Computed design of a nanobody against a Devosia carrier domain-containing protein

The target was a carrier domain-containing protein from Devosia, or possibly one domain of it. Carrier domains typically hold their cargo on a prosthetic group attached to a conserved serine, usually within an Asp-Ser-Leu motif, and this sequence contains such a motif at Asp34-Ser35-Leu36.

Target sequence: MSLDERACVIVGEALNCPGAIAIGADMSSVAAWDSLGHMAIVAGIENELGRNLTAEQIASITSVRRVAELLGG

The binder was a nanobody of 125 residues, a single antibody domain that meets its target mainly through three variable loops, CDR1, CDR2 and CDR3. Residues in both chains are numbered sequentially from the first one shown.

Starting design: QVQLVESGGGSVQAGGSLRLSCAASGYTSGIEENGWFRQAPGKEREGVAALKRSDGSTYYADSVKGRFTVSLDNAKNTVYLQMNSLKPEDTALYYCAALVSLGSGGYGGSYSLYWGQGTQVTVSA

Computed backbone of the complex, before any changes:
């Protein structure tokens, strides 16, 4: 599974929108991406990586493509 | 660092109510958001509710809207999840979470996500 595909899965599961999240989606295009959604996405990324994100990384999570970048290290 | 301790879990019949508590200690002045998550056996962990401390805004998963309420007692640094009209599908291990600002605030500031150990909620038919 590519990093792009993995990012879509992580965000879709976090927002309770499985299968509905495209790589081009972001906070402005997805209504479910609210404060709860953002926290859930951070949790999903940290679980996938097995480590904590930095504060700068957490603040930067505004698009699915950024999630894919974070998964790649 | 922040420590989070959940309590209030237990077993209830469908239609019943429970109130979960999440007591925060340590660097609590930096907590910006509190959240409740749950994980049922064989399922992915899901977000249930969140509260933004700056303005008191609350957020809920669609599956719990109208039934669950998140609230904060600032004086006790304790976040609550009032769960009403409980259903068997609400059965899960419930975790509280806190998003904590670790210093400079706002401008490229440091954040960490902290988790409690979880408290079990079991709803029988």
């Amino acid at each position: 599974m590519s990093l792009d595909e993995r990012a879509c899965v992580i965000v879709g599961e976090a927002l309770n929108c499985p299968g509905a999240i495209a790589i081009g989606a972001d906070m402005s295009s997805v209504a479910a991406w609210d404060s709860l959604g953002h926290m859930a996405i951070v949790a999903g990324i940290e679980n996938e990586l097995g480590r904590n994100l930095t504060a700068e990384q957490i603040a930067s999570i505004t698009s699915v493509r950024r999630v894919a970048e974070l998964l790649g290290g | 660092q922040v420590q989070l301790v959940e309590s209030g879990g237990g077993s209830v019949q469908a239609g019943g109510s429970l109130r979960l508590s999440c007591a925060a200690s340590g660097y609590t002045s930096g907590i910006e958001e509190n959240g409740w998550f749950r994980q049922a056996p064989g399922k992915e962990r899901e977000g249930v509710a969140a509260l933004k401390r700056s303005d008191g805004s609350t957020y809920y998963a669609d599956s719990v809207k109208g039934r669950f309420t998140v609230s904060l007692d600032n004086a006790k640094n304790t976040v609550y999840l009032q769960m009403n009209s409980l259903k068997p599908e609400d059965t899960a291990l419930y975790y509280c979470a806190a998003l904590v600002s670790l210093g400079s605030g706002g401008y490229g500031g440091s954040y960490s996500l902290y988790w409690g150990q979880g408290t079990q909620v079991t709803v029988s038919a």

Every structure and every outcome described here came from a structure prediction model; none was measured in the laboratory. The starting design was not placed reliably on the target, so its contacts could not be read. Changes were made one after another, each to the best design so far, and a change was carried forward only if the resulting design replaced that best one.

1. The first design carried Tyr59Lys, in CDR2 of the binder. Its predicted affinity was lower than that of the starting design, which therefore remained the best design so far. The change replaced a large aromatic side chain with a flexible, positively charged one. Neither version was placed reliably on the target, so no contact could be held responsible.

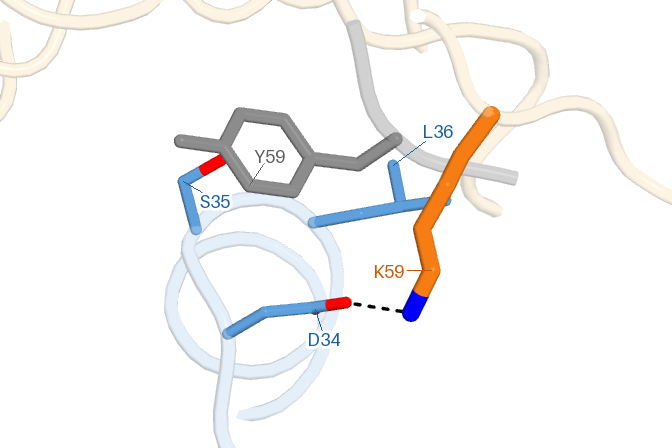
Close-up of Tyr59Lys, with the old side chain in gray, the new one in orange, and target residues Asp34, Ser35 and Leu36 in blue. Here and below, any dashes link polar atoms that lie close in one sampled model; the discussion ignores those that don't recur across predictions.

2. The second design carried Glu33Asp, in CDR1. Predicted affinity was essentially unchanged, and the starting design was kept. Aspartate has the same negative charge as glutamate on a side chain one carbon shorter. In the variant, Asp33 was modelled with a hydrogen bond to Ser35 of the target and packed against the target's Met39. Glu33 had no reliable placement to compare with this, so it could not be said whether these contacts were new.

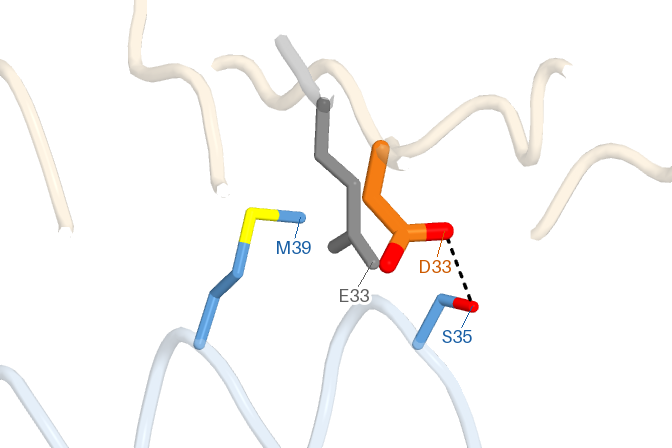
Close-up of Glu33Asp, with target residues Ser35 and Met39.

3. The third design returned to position 59 in CDR2 with Tyr59Ser. The calculation scored it about level with the best design so far, which stayed in place. Serine is small and polar and lacks the tyrosine ring. Losing the ring therefore carried no clear predicted cost in this background, and that loss alone was a poor explanation for the result with lysine. Again, neither side chain had a dependable position at the interface.

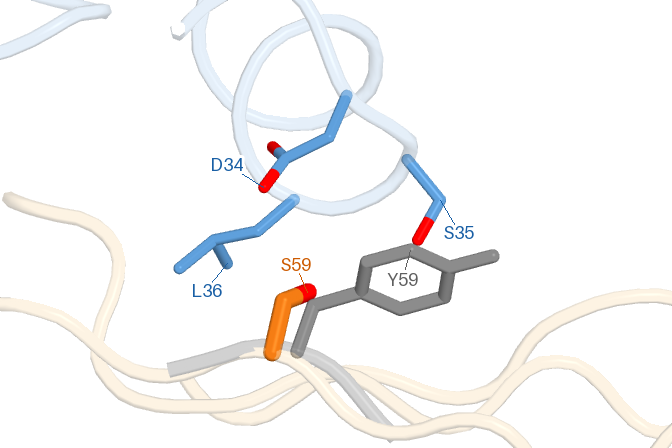
Close-up of Tyr59Ser, with target residues Asp34, Ser35 and Leu36.

4. The fourth design carried Leu113Arg, near the end of CDR3. It was disfavored by the calculation, and the starting design was retained. The change exchanged a compact hydrophobic side chain for a long, positively charged one. With no trustworthy contacts before or after, the reason could only be inferred: this position may have suited a greasy side chain better than a charged one.

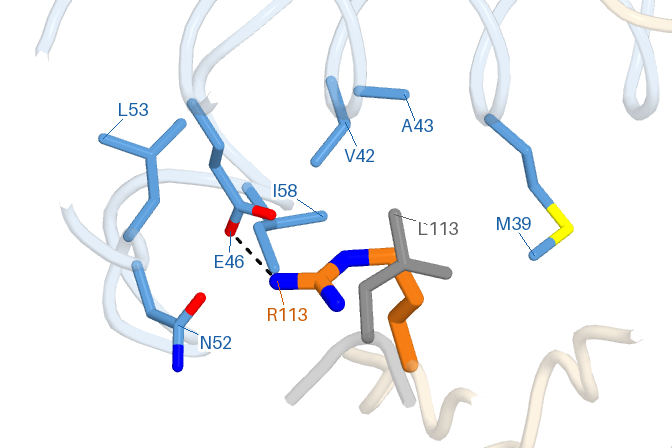
Close-up of Leu113Arg, with target residues Met39, Val42, Ala43, Glu46, Asn52, Leu53 and Ile58.

5. The fifth design combined two changes, Asn34Phe in CDR1 and Gly109Arg in CDR3. Predicted affinity came out about the same, so neither was carried forward. The first put an aromatic ring in place of a small polar side chain, and the second put a long charged side chain where there had been none. No reliable contact was modelled for either residue, and because they were made together, opposing effects could not be excluded.

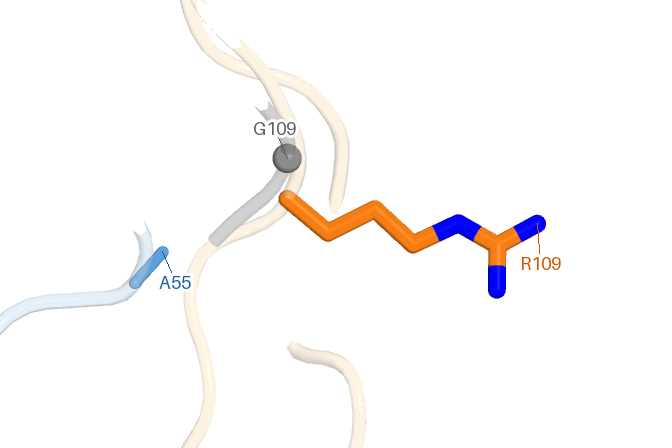
Close-up of Gly109Arg, with target residue Ala55.

6. The sixth design carried Ala50Arg, in CDR2. Its predicted affinity was lower, and the starting design remained the best design so far. Alanine is among the smallest side chains, while arginine is long and charged. The model gave no firm contacts for either, but a plausible inference was that position 50 had little room for so much bulk.

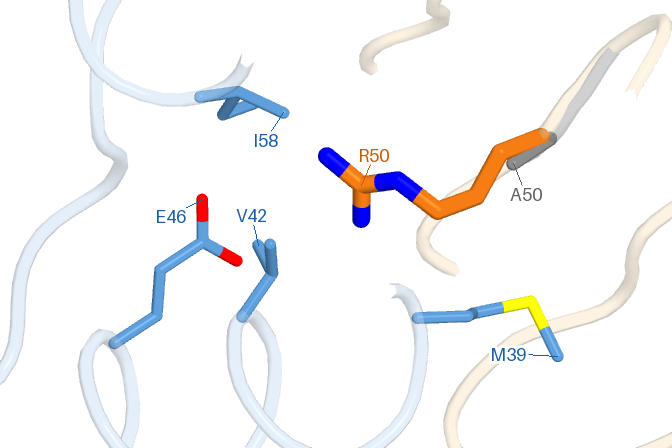
Close-up of Ala50Arg, with the old binder laid onto the new pose and target residues Met39, Val42, Glu46 and Ile58.

7. The seventh design paired Ser110Asp with Leu113Arg, both in CDR3. The pair was disfavored, and the starting design was kept once more. Ser110Asp introduced a negative charge, while Leu113Arg repeated the change made alone in the fourth design, also at a predicted cost. The arginine may therefore have been enough to explain the result, though the contribution of Asp110 was not isolated. No dependable contacts were modelled.

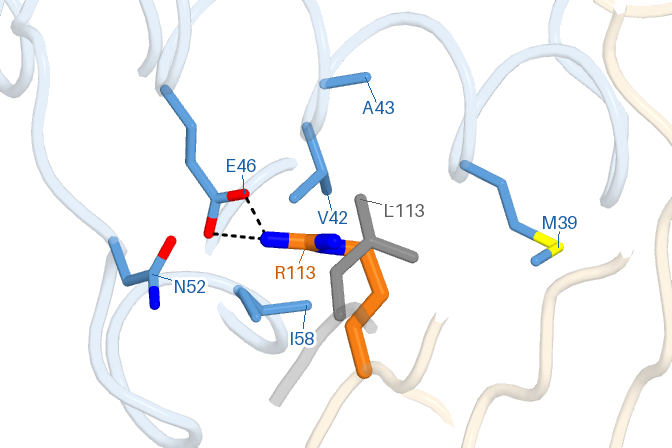
Close-up of Leu113Arg from the paired design, with target residues Met39, Val42, Ala43, Glu46, Asn52 and Ile58.

8. The eighth design combined Ala50Asn in CDR2 with Ser110Gly in CDR3. Predicted affinity was higher, and this became the best design so far, with both changes carried forward. Asn50 was modelled with a hydrogen bond to Ser35 of the target and lay against Ser35 and Leu36. Gly110 had only a light contact with the target's Ala55. A modest polar side chain that could pair with a serine was a reasonable explanation, but the two changes came together, so the gain could not be assigned to either.

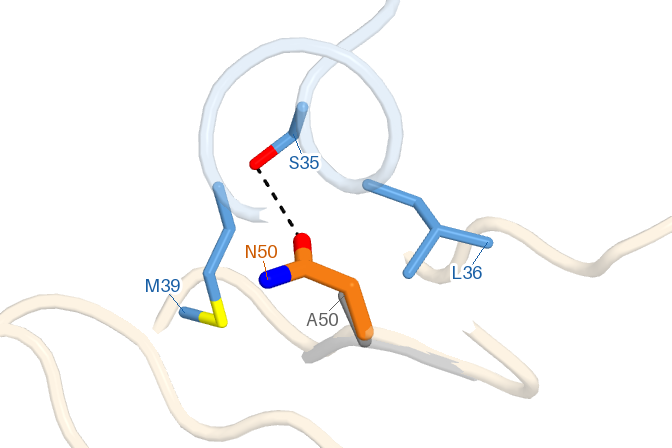
Close-up of Ala50Asn, with target residues Ser35, Leu36 and Met39.

9. The ninth design combined Gly35Asn in CDR1 with Tyr59Glu in CDR2. Predicted affinity was much lower, and the eighth design remained the best design so far. There, Gly35 had lightly touched the target's Met39, and Tyr59 had packed against Asp34 and Ser35. In the variant neither residue was placed reliably. The loss was large, but nothing in this design showed which change caused it.

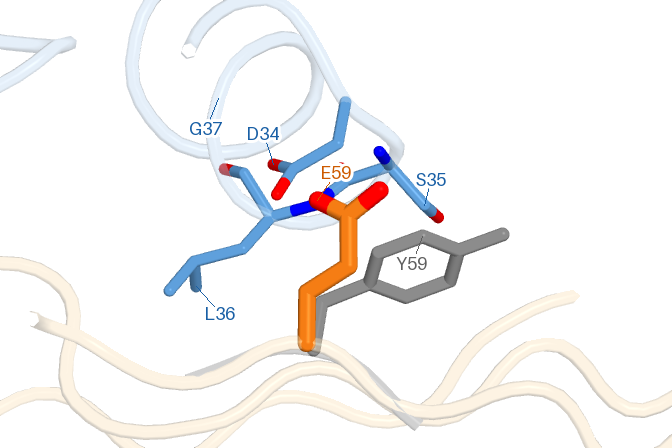
Close-up of Tyr59Glu, with the variant laid onto the earlier design's pose and target residues Asp34, Ser35, Leu36 and Gly37.

10. The tenth design carried Tyr111Ser, in CDR3. It was strongly favored by the calculation and became the best design so far. Tyr111 had made light contacts with Thr54, Ala55 and Ile58 of the target; Ser111 kept light contacts with Ala55 and Ile58 only. The gain therefore did not come from added contact at this residue. Perhaps the smaller side chain let the loop sit more comfortably, but the contacts alone did not explain so large an effect.

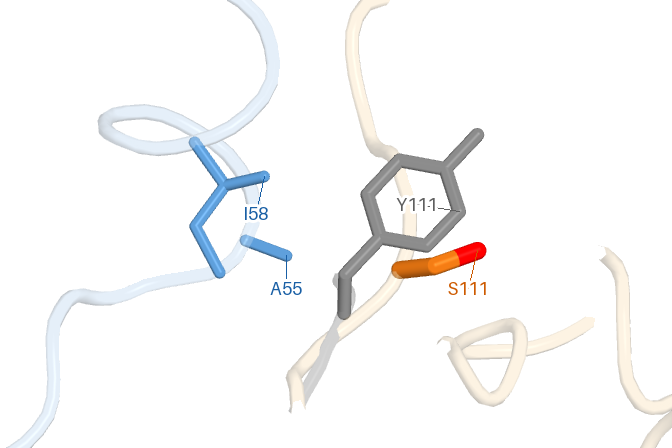
Close-up of Tyr111Ser, with target residues Ala55 and Ile58.

11. The eleventh design carried Gly35Tyr, in CDR1. Predicted affinity fell sharply, and the tenth design was kept. Gly35, which has no side chain, had sat close to the target's Met39 with only slight contact. With tyrosine in its place, the residue no longer had a reliable position. The likely reason was size: a bulky ring was put where the binder had offered nothing but backbone.

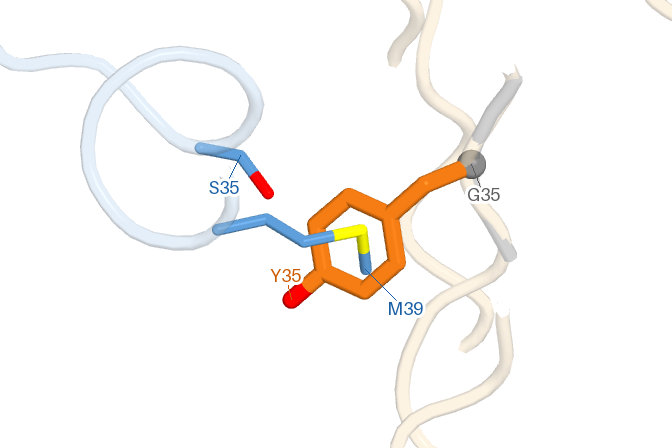
Close-up of Gly35Tyr, with the variant laid onto the earlier design's pose and target residues Ser35 and Met39.

12. The twelfth design carried Ser112Arg, in CDR3. Predicted affinity was higher, and the change was carried forward in the new best design so far. Ser112 had touched Ala55 and Ile58 of the target only lightly, whereas Arg112 packed more fully against Ala55. The longer side chain probably helped by covering more of the target's surface; no charge pairing was modelled.

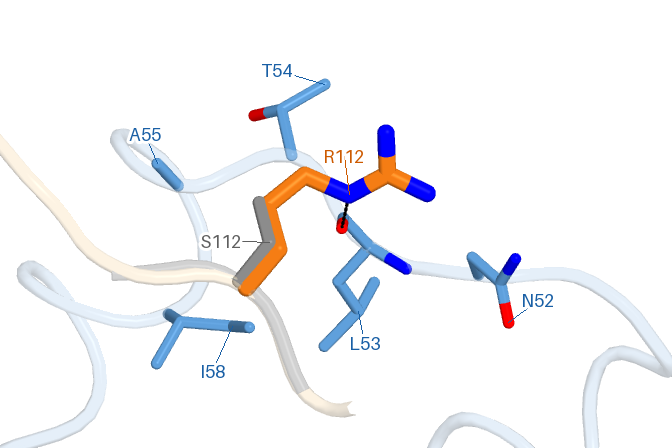
Close-up of Ser112Arg, with target residues Asn52, Leu53, Thr54, Ala55 and Ile58.

13. The thirteenth design tried Glu33Asp in CDR1 again, now in a design with a readable interface. Predicted affinity was about the same, and the twelfth design stayed the best design so far. Glu33 had made a hydrogen bond to the target's Ser35; the shorter Asp33 only lightly touched Ser35 and Met39. Asn50 also lost its hydrogen bond to Ser35, and Lys52 its packing there. The contacts suggested a weaker design, yet the calculation did not register one.

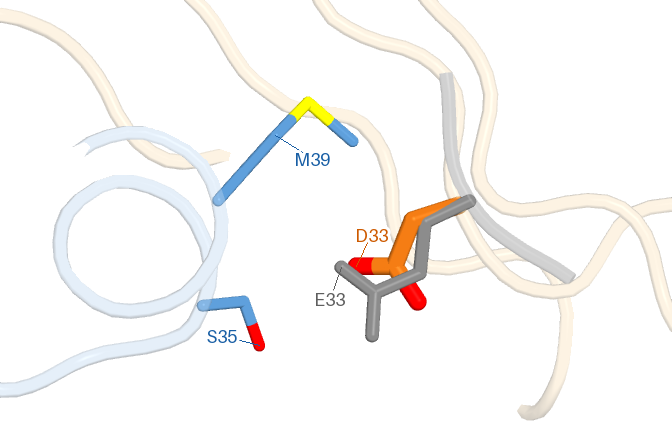
Close-up of Glu33Asp, with target residues Ser35 and Met39.

14. The fourteenth design combined Leu102Thr and Ser111His, both in CDR3. It was strongly disfavored, and the twelfth design was retained. Leu102 had packed against Ala55 of the target, and Thr102 kept only a slight contact there. Ser111 had lightly touched Ala55 and Ile58, while His111 made no lasting contact. Less hydrophobic surface at position 102 may have contributed, but the two changes were never separated.

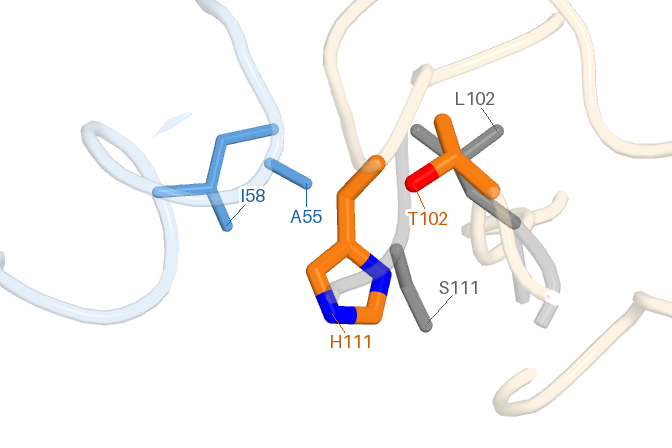
Close-up of Leu102Thr and Ser111His, with target residues Ala55 and Ile58.

15. The fifteenth design carried Tyr107Ser, in CDR3. The calculation found little difference, and the best design so far was unchanged. Neither Tyr107 nor Ser107 held a steady contact with the target. An aromatic ring was lost, but it appeared to lie outside the interface, which would account for the small effect.

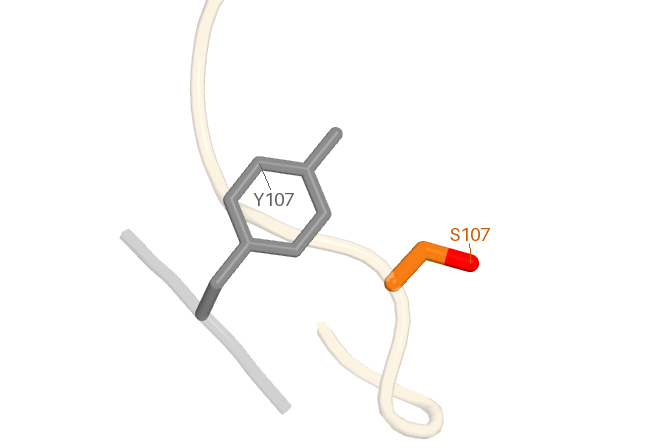
Close-up of Tyr107Ser, with the old binder laid onto the new pose and no target residue close enough to be drawn.

16. The sixteenth design carried Asn50Thr, in CDR2. Its predicted affinity was lower, and the twelfth design was kept. Asn50 had made a hydrogen bond to the target's Ser35 and packed against Ser35 and Leu36. Thr50 kept a hydrogen bond to Ser35, added one from its side chain to the backbone of Leu36, and packed against Leu36 and Met39. On paper it had lost little, so the contacts did not explain the drop.

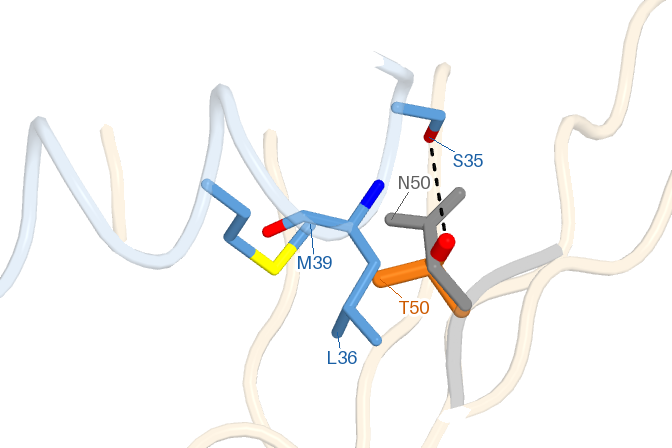
Close-up of Asn50Thr, with target residues Ser35, Leu36 and Met39.

17. The seventeenth design carried Asn50Ala, restoring the starting residue at that CDR2 position. Predicted affinity was much lower, and the best design so far was again unchanged. Ala50 still packed against the target's Leu36, but the hydrogen bond to Ser35 was gone, as was the packing of Lys52 on Ser35. Alanine's side chain cannot form a hydrogen bond, which probably accounted for part of the loss.

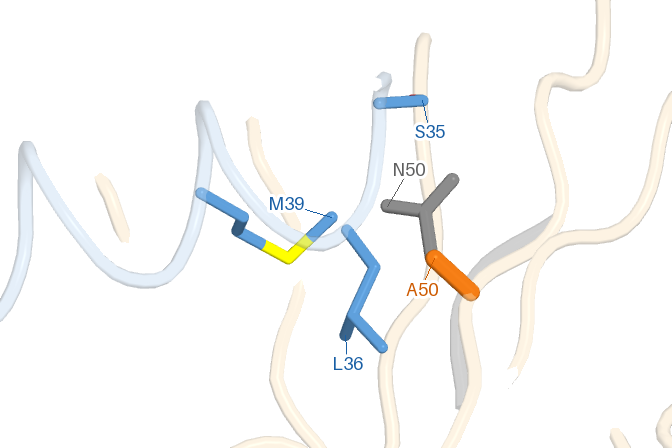
Close-up of Asn50Ala, with target residues Ser35, Leu36 and Met39.

The twelfth design was therefore the best overall. It differed from the starting design by Ala50Asn, Ser110Gly, Tyr111Ser and Ser112Arg; its predicted affinity was much higher, and its modelled interface was confident.

Final design: QVQLVESGGGSVQAGGSLRLSCAASGYTSGIEENGWFRQAPGKEREGVANLKRSDGSTYYADSVKGRFTVSLDNAKNTVYLQMNSLKPEDTALYYCAALVSLGSGGYGGGSRLYWGQGTQVTVSA

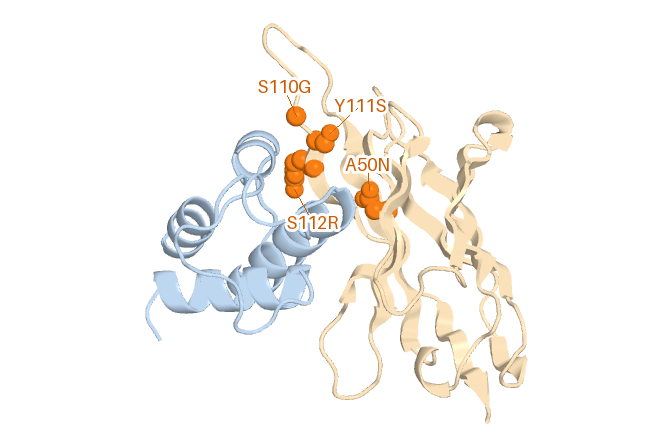
The whole final complex, with the target in pale blue, the binder in pale orange, and the side chains that differ from the starting design shown as orange spheres.

What this target wanted from a binder, as far as the predictions showed, was a polar patch beside a greasy one. The polar patch centered on the target's Ser35. There, Glu33 and Asn50 made hydrogen bonds, while Lys52 and Tyr59 packed alongside. Position 50 was the most closely tested: the predictions favored asparagine over threonine and, more strongly, over alanine, and arginine had scored poorly in the starting design. A medium-sized polar side chain was the best guide there, although a hydrogen bond alone did not guarantee a good result. At position 33, glutamate and aspartate scored about equally, so a short acidic side chain sufficed.

The greasy patch was formed by the target's Met39, Val42, Ala43, Ala55 and Ile58. Leu99, Leu102 and Leu113 of CDR3 packed there, as did Phe37 and Trp115 from the framework. The predictions favored keeping leucine at 113, since arginine was disfavored both alone and in a pair. The case for leucine at 102 was weaker, because threonine was tried only together with another change. At 112, a long arginine lying over Ala55 was favored over serine.

Small residues mattered too. Serine was strongly favored over tyrosine at 111, and glycine over tyrosine at 35, so bulk was best avoided at both. Histidine at 111 and asparagine at 35 appeared only in poorly scoring pairs. The benefit of Gly110 was never separated from that of Asn50. Tyr59 was best kept, with some doubt: lysine scored worse and serine about the same before the interface could be read, and glutamate was tested only in a pair. Position 107 seemed free to vary. Finally, Glu44 of the binder lay near the target's Glu13, a pairing of like charges that was never tested and might merit a change.